Engineer: How does a nanobody grip a mostly helical surface where small alanines and a threonine lie among charged side chains? The target is a putative pterin-4-alpha-carbinolamine dehydratase from Pseudomonadota.

Target sequence: MIHKLTSEERATQIAALHGWQAATGRDAIQRQFKFADFNEAFGFMTRVAIKAQEMDHHPEWFNVYDKVEITLSTHEANGVTERDIRLAAFIDSITA

Starting nanobody: QVQLVESGGGLVQAGGSLRLSCAASGSISRLNAMGWYRQAPGKQRELVATINIRGDTYYADSVKGRFTISRDNAKNTVYLQMNSLKPEDTAVYYCRHVQFYGAEMSDYWGQGTQVTVSS

Predicted starting complex, target first:
Amino acid sequence: MIHKLTSEERATQIAALHGWQAATGRDAIQRQFKFADFNEAFGFMTRVAIKAQEMDHHPEWFNVYDKVEITLSTHEANGVTERDIRLAAFIDSITA
Amino acid sequence: QVQLVESGGGLVQAGGSLRLSCAASGSISRLNAMGWYRQAPGKQRELVATINIRGDTYYADSVKGRFTISRDNAKNTVYLQMNSLKPEDTAVYYCRHVQFYGAEMSDYWGQGTQVTVSS
């Protein structure tokens, strides 16, 4: 079941999340994170990776030292789907 | 589960104001958004406004500048202040609550409250 979210679905579902913004120039959502150090950043990425593999839905992400940027989109739908929202919600649940 | 109770609808003359309320009760997640939708006779339900627990808002273009959504987190209640009302705002207004526990979404709707704007 793979369809792009409608504008209504985005406005509702993304609103329930924390800190996710529409990416410029593509149908994707992004959030940036900063941690105390690399160990915290990598530990966070490890928790996300385990969940991503469980969901069979993986982020596009970038890490430099204590910073992580996560971009979520579904390639086969060419946009944001429920899969992206579910992973974003998980990420929000493990970040305070 | 979450239960929603709307109130505040009614009949008002064009140019007037109404304030809708929606109280949520039950198991409320910290990852939630509440909002208002409306459905006029013969039309599809459309999004009016949303607000999350942090106070971030979204408005449909048709109501920007006239409607204001707010929430009282202590009471789990969302409000829609509707000013400068027009006949085209006539509709049944529904409260919606969307929340996440982990990756899982839950979606709840109120019973609806009628707003009628006379010319």
């Amino acid at each position: 079941m793979i369809h792009k979210l409608t504008s209504e679905e985005r406005a509702t579902q993304i609103a329930a999340l924390h800190g996710w913004q529409a990416a410029t120039g593509r149908d994707a959502i992004q959030r940036q994170f900063k941690f105390a150090d690399f160990n915290e950043a990598f530990g966070f990425m490890t928790r996300v990776a385990i969940k991503a593999q469980e969901m069979d839905h993986h982020p596009e992400w970038f890490n430099v030292y204590d910073k992580v940027e996560i971009t979520l989109s579904t390639h086969e739908a060419n946009g944001v789907t429920e899969r992206d929202i579910r992973l974003a919600a998980f990420i929000d649940s493990i970040t305070a | 589960q979450v239960q929603l109770v709307e109130s505040g609808g009614g009949l008002v003359q064009a140019g007037g104001s109404l304030r809708l309320s929606c109280a949520a009760s039950g198991s409320i997640s910290r990852l939630n958004a509440m909002g208002w939708y409306r459905q006029a006779p013969g039309k599809q339900r459309e999004l009016v406004a949303t607000i999350n627990i942090r106070g971030d808002t979204y408005y449909a273009d048709s109501v920007k500048g006239r409607f204001t959504i707010s929430r009282d987190n202590a009471k789990n209640t969302v409000y829609l202040q509707m000013n400068s009302l027009k006949p085209e705002d006539t509709a049944v207004y529904y409260c919606r609550h969307v929340q996440f526990y982990g990756a899982e979404m839950s979606d709840y709707w109120g019973q609806g409250t009628q707003v009628t704007v006379s010319s």

Analyst: It has to cover the small residues closely while finding partners for the polar ones. Numbering is sequential along each chain, with no antibody scheme. All structures and outcomes here are computed, not measured.

Engineer: The binder's A33, in CDR1, rests against target A15 and A16. What does A33→V do to the bound state?

Analyst: It is predicted to be stabilised. Valine keeps those contacts and reaches target T12, probably filling a little spare room. This mutant becomes the parent, the design on which further substitutions are made.

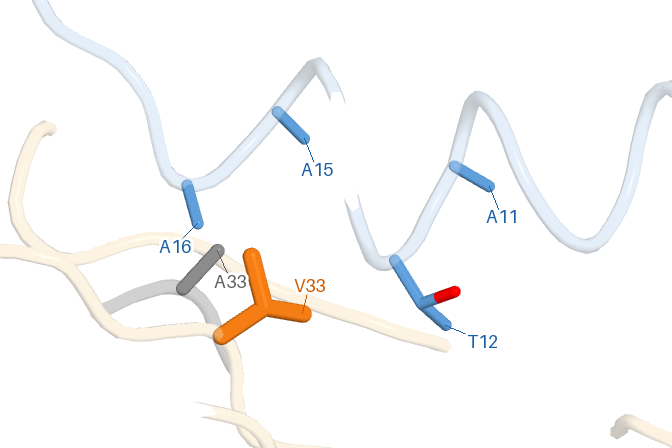
A33→V beside target T12, A15 and A16, with the old side chain gray, the new one orange and target residues blue. Each close-up shows one of several predicted models, with close polar atoms joined by dashes; the text counts only contacts that most of the models share.

Engineer: The binder's neighbouring M34 has no steady target contact. Does M34→R weaken the interaction?

Analyst: Yes, greatly, in the prediction, and no reliable pose emerges. Lost contacts cannot explain it. This position usually faces into the nanobody, so a charge might disturb CDR1 in this parent.

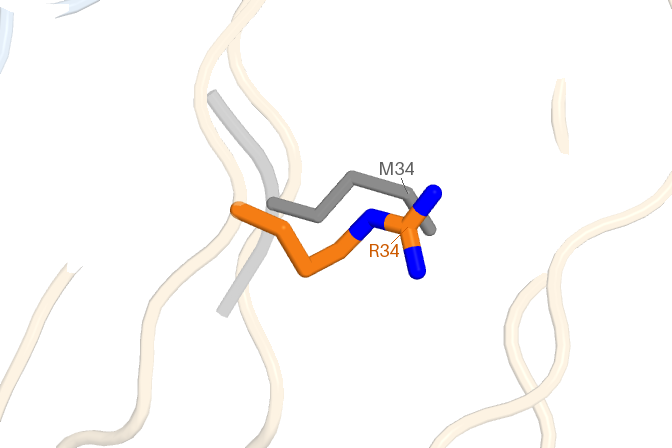
M34→R, with no target residue near enough to draw.

Engineer: In CDR1, L31 lies against target D92, N32 grazes A16, and V33 covers T12, A15 and A16. How does L31→F with N32→F and V33→T fare against the parent?

Analyst: It fares better in the model and becomes the parent. F31 adds target H18, while F32 only skims the helix. T33, shaped like valine but carrying a hydroxyl, hydrogen-bonds to the target backbone at T12 and A16. Broader packing and polar bonding could both help, but neither is isolated.

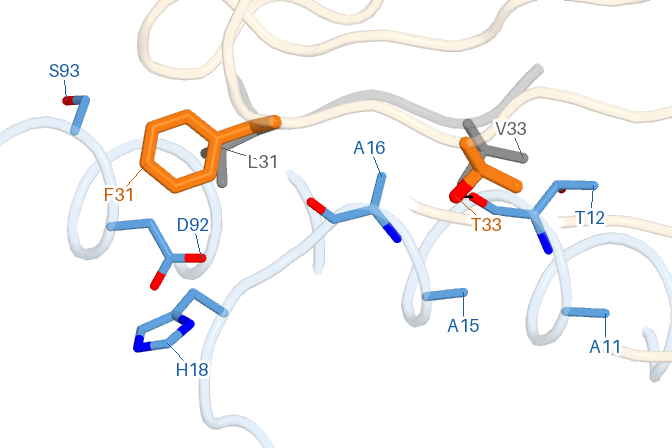
V33→T and L31→F near target T12, A16, H18 and D92.

Engineer: The binder's R30 brushes target D92 and T95, F32 brushes A15 and A16, and G102 in CDR3 brushes A89, F90 and S93. Does the mutant with R30→H, F32→Y and G102→V lose affinity?

Analyst: Yes, the predicted loss is large, with no dependable pose. Valine may crowd the helix or restrict a turn that glycine allows, though the other substitutions could be responsible.

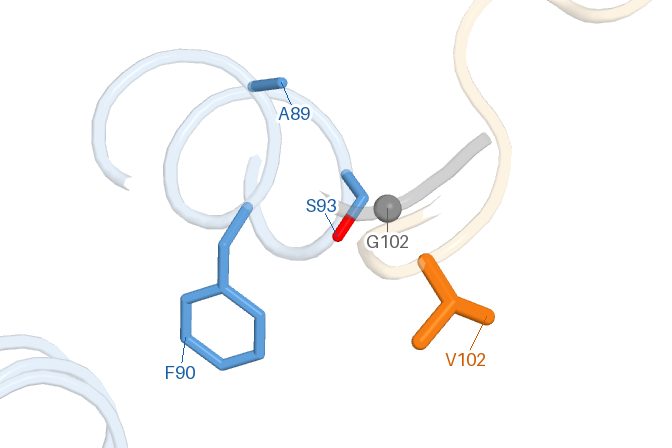
G102→V beside target A89, F90 and S93.

Engineer: The binder's F31 contacts target H18 and D92, T33 bonds to the helix backbone, and A103 in CDR3 leans on R86. How do F31→Q, T33→A and A103→P affect the bound state?

Analyst: Its predicted stability is essentially unaltered, so the parent stays. Q31 hydrogen-bonds to target D92, A33 sits on A15 and A16, and P103 meets K51 and F90. These contacts may offset those given up.

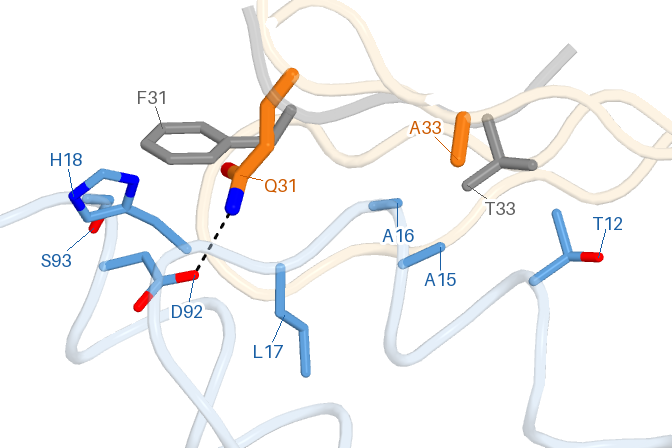
T33→A and F31→Q near target A15, A16, H18 and D92.

Engineer: Besides T33 on the helix, the binder has R54 in CDR2 bonding to the target backbone at A15 and L17 and lying against H18. Its F100 in CDR3 nestles among target Q13, A16, L17, I85 and A89. Do T33→F, R54→L and F100→M weaken the interaction?

Analyst: Yes, severely by prediction, leaving no credible pose. Phenylalanine may be too large at 33, leucine cannot make arginine's side-chain hydrogen bonds, and methionine lacks a flat ring for that largely nonpolar patch. Any could contribute.

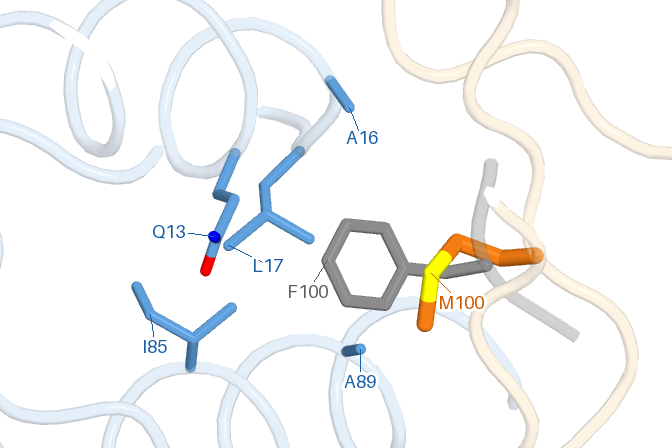
F100→M, overlaid on the parent's pose, among target Q13, A16, L17, I85 and A89.

Engineer: The parent still has F31 on target H18 and D92, T33 on T12 and A16, and M34 without a steady partner. How does F31→Q with T33→A and M34→R compare?

Analyst: It is predicted to fare better, and it becomes the parent. Q31 bonds to target D92, its amide suiting a carboxylate, and A33 covers A15 and A16. Framework Y37 gains hydrogen bonds to target T12 and the E8 backbone. R34 only grazes T12, and the contacts do not explain why a substitution so damaging in an earlier parent is accommodated here. The surrounding CDR1 sequence probably matters.

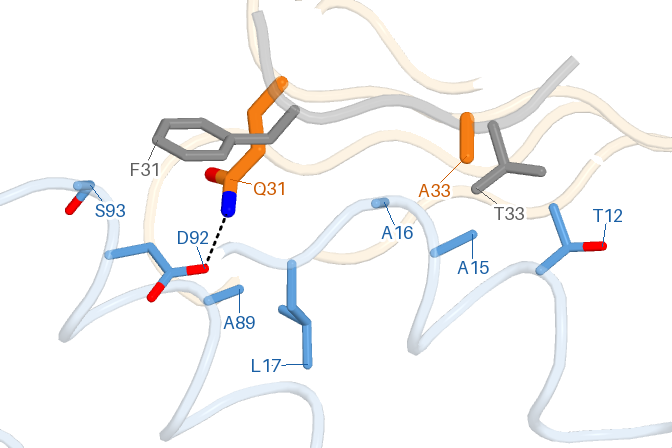
T33→A and F31→Q near target T12, A15, A16 and D92.

Engineer: Now the binder's Q31 bonds to target D92, F32 skims A16, and M105 in CDR3 lies on Q13 and E82. Do Q31→L, F32→N and M105→R cost affinity?

Analyst: Yes, much of the predicted affinity is lost. R105 forms a salt bridge with target E82, but L31 can only pack against D92 and S93, and N32 remains peripheral. The binder's Y37 and R96 also lose bonds to the target backbone. An added charge pair evidently does not guarantee a better interface.

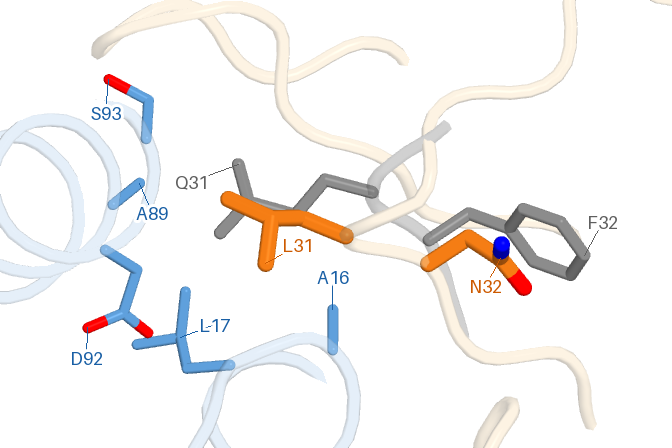
Q31→L and F32→N near target A16, D92 and S93.

Engineer: The binder's A103 rests on target R86 and hydrogen-bonds to it through the backbone. What is the impact of A103→P alone on the bound state?

Analyst: It is destabilised in the model. Proline contacts target F90 instead, and the binder's E104 loses its salt bridge with R86. Proline lacks an amide hydrogen and constrains the backbone, which may shift the loop off R86. Other substitutions may have masked that cost in the earlier proline mutant.

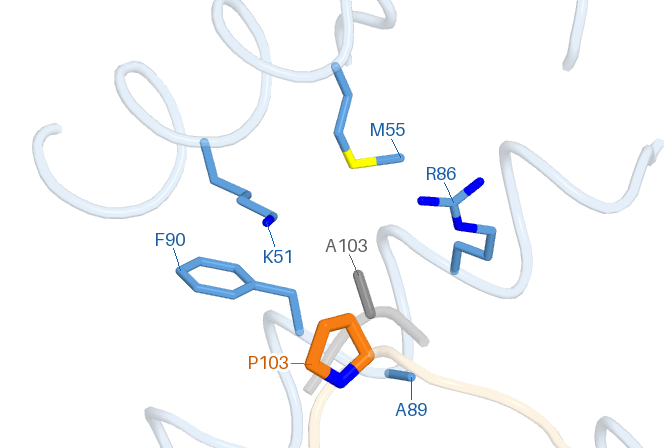
A103→P near target K51, R86 and F90.

Engineer: In CDR3, V98 sits on target T12 and Q13, G102 skims A89, F90 and S93, and D107 grazes Q13. Do V98→K, G102→V and D107→S weaken the interaction?

Analyst: Yes, it is predicted to weaken sharply, with no trustworthy pose. A long, charged lysine may not fit where valine packs. Valine at 102 also recurs, so the cause is unresolved.

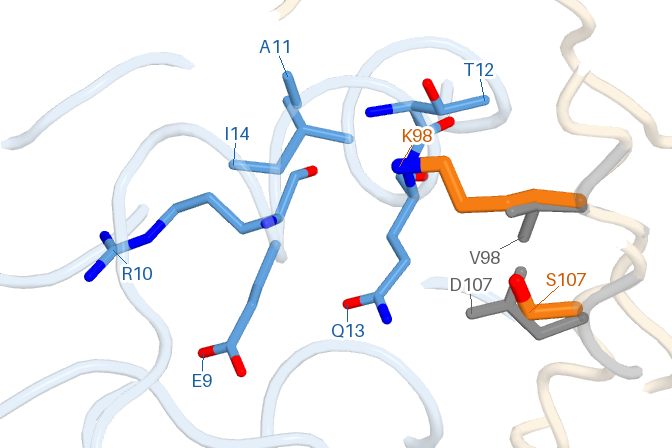
V98→K and D107→S, overlaid on the parent's pose, near target T12 and Q13.

Engineer: The binder's Q31 bonds to target D92 and F32 skims A16, while I53 in CDR2 has no steady contact. How does Q31→L with F32→N and I53→T fare?

Analyst: Far worse than the parent, as modelled. T53 gains a hydrogen bond to target H18 and L31 lies against H18 and D92, but the binder's Y37 loses its bonds to E8 and T12. Both mutants restoring L31 and N32 do badly, suggesting that this parent depends on Q31, F32 or both.

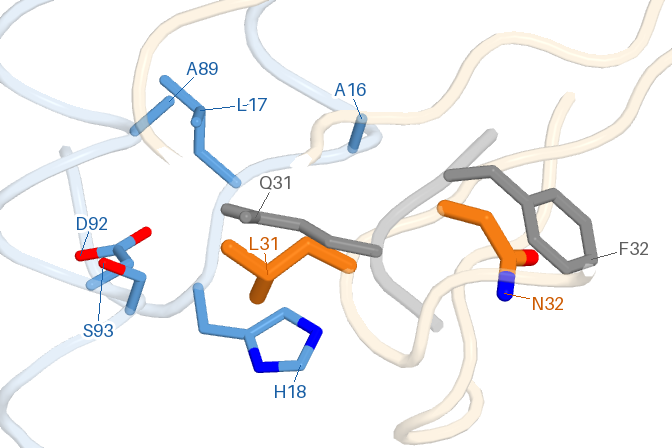
Q31→L and F32→N near target A16, H18 and D92.

Engineer: The binder's Q31 bonds to target D92, G102 lies near F90, and A103 holds R86. Does the mutant with Q31→N, G102→M and A103→Y lose affinity?

Analyst: Yes, a large loss is predicted, and its placement is uncertain. Asparagine may be too short to reach D92, and two bulky side chains may push CDR3 off the helix.

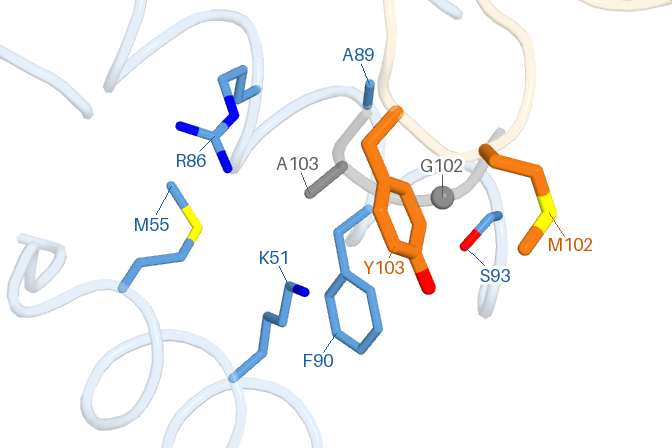
A103→Y and G102→M near target R86, A89, F90 and S93.

Engineer: The binder's F32 and R34 just brush target A16 and T12 respectively, while R54 bonds to H18 and the L17 backbone. What happens to the bound state with F32→I, R34→G and R54→Y?

Analyst: It is strongly destabilised in the prediction, with no convincing pose. Tyrosine may not reproduce arginine's bonds to the target loop, and glycine may loosen the base of CDR1. Their effects cannot be separated from that of I32.

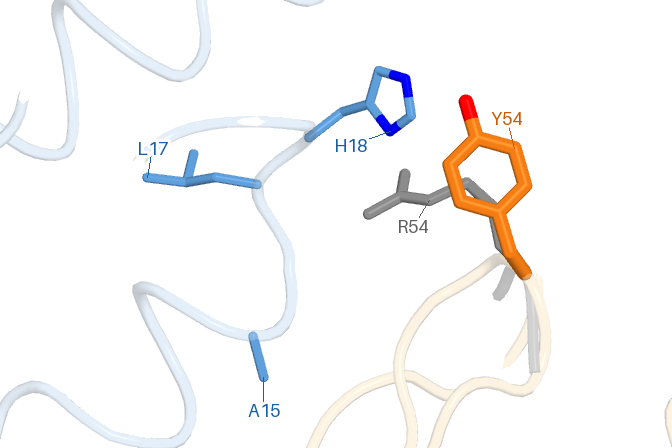
R54→Y, overlaid on the parent's pose, beside target A15, L17 and H18.

Engineer: The binder's R34 grazes target T12, A103 holds R86, and M105 covers Q13 and E82. Do R34→M, A103→D and M105→L weaken the interaction?

Analyst: Yes, the computed interaction is far weaker, and the pose is unreliable. Aspartate might seem suited to target R86, but it adds charge at a close contact beside the binder's acidic E104. Branched leucine may also fit less well than methionine. No single cause is established.

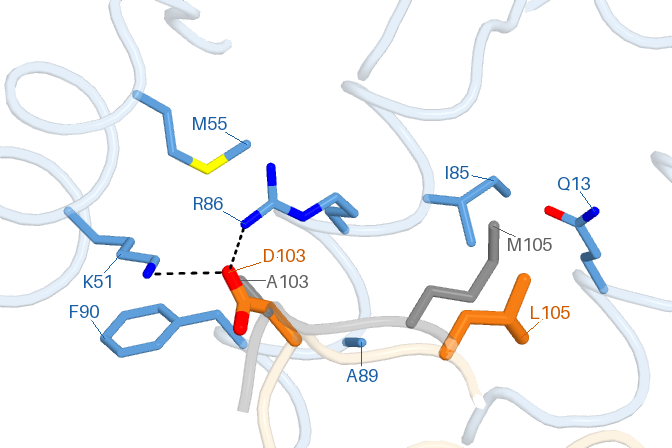
A103→D and M105→L near target Q13, R86 and F90.

Engineer: R96 in CDR3 lies against target T12 and hydrogen-bonds to the backbone of E9. How does R96→T compare with the parent?

Analyst: It is predicted to fare far worse, without a dependable pose. This substitution stands alone, so the position clearly matters. Threonine probably lacks the reach, and it removes a positive charge near target E8 and E9.

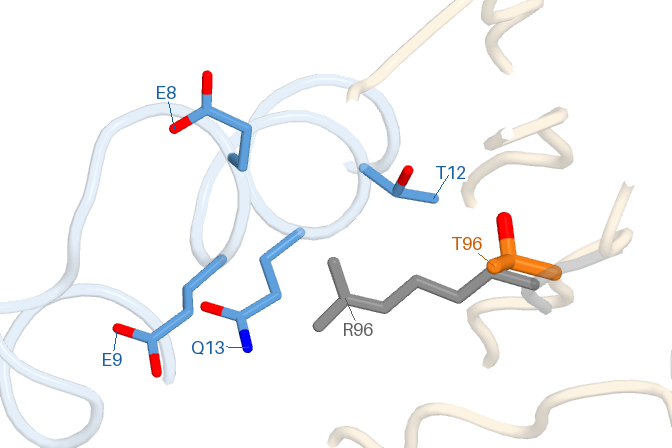
R96→T, overlaid on the parent's pose, near target E8, E9 and T12.

Engineer: The binder's F32 skims target A16, G102 skims A89, F90 and S93, and A103 holds R86. Do F32→Y, G102→Y and A103→K reduce affinity?

Analyst: Yes, predicted affinity falls steeply, and no pose is convincing. Lysine brings positive charge near target R86 and K51, and tyrosine may crowd position 102. Every mutant replacing G102 does badly, though none changes it alone.

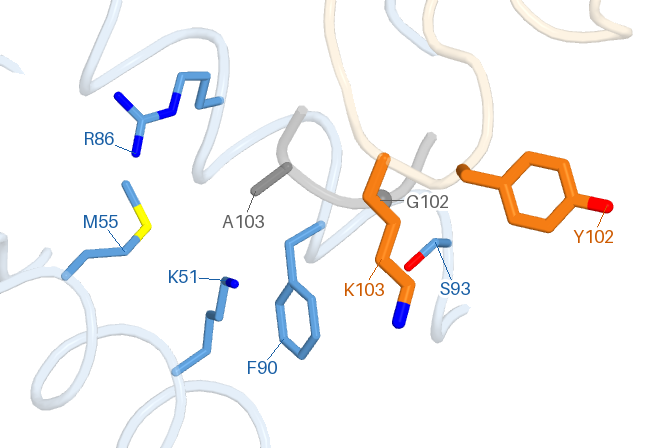
A103→K and G102→Y near target K51, R86 and F90.

Engineer: Which design comes out best?

Analyst: The one differing from the start by L31→Q, N32→F and M34→R, with position 33 back at alanine. Its interface is confidently modelled, and its predicted binding is far better than the start's.

Final sequence: QVQLVESGGGLVQAGGSLRLSCAASGSISRQFARGWYRQAPGKQRELVATINIRGDTYYADSVKGRFTISRDNAKNTVYLQMNSLKPEDTAVYYCRHVQFYGAEMSDYWGQGTQVTVSS

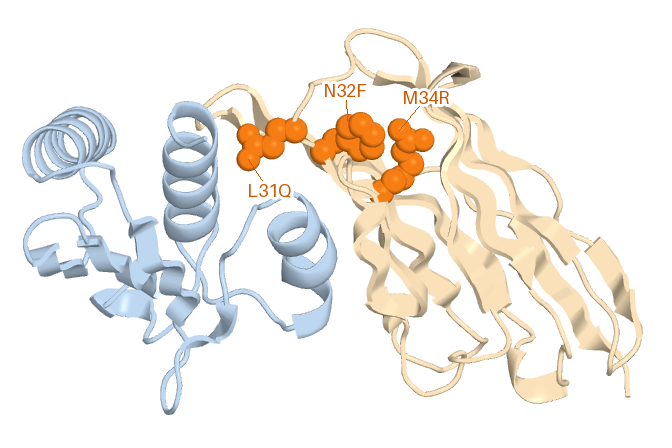
The final complex, with the target pale blue, the binder pale orange and side chains that differ from the start as orange spheres.

Engineer: So what does this target want from a binder?

Analyst: The predictions favor compact side chains at binder positions 33 and 98 over the target's T12 to A16 stretch, with F100 on the nonpolar patch around L17, I85 and A89. Around these, they favor hydrogen bonds from binder to target: Q31 to D92, Y37 to E8 and T12, N52 to A15, R54 to L17 and H18, and R96 to E9. The binder's A103 and E104 hold target R86, while M105 covers Q13 and E82. Q31, F32 and R34 are best kept as a set.

The clearest things to avoid are shortening R96 and putting proline at 103. Bulk at 102, bulk or charge at 103, and replacing R54 also look unfavorable, though that evidence comes only from combined substitutions.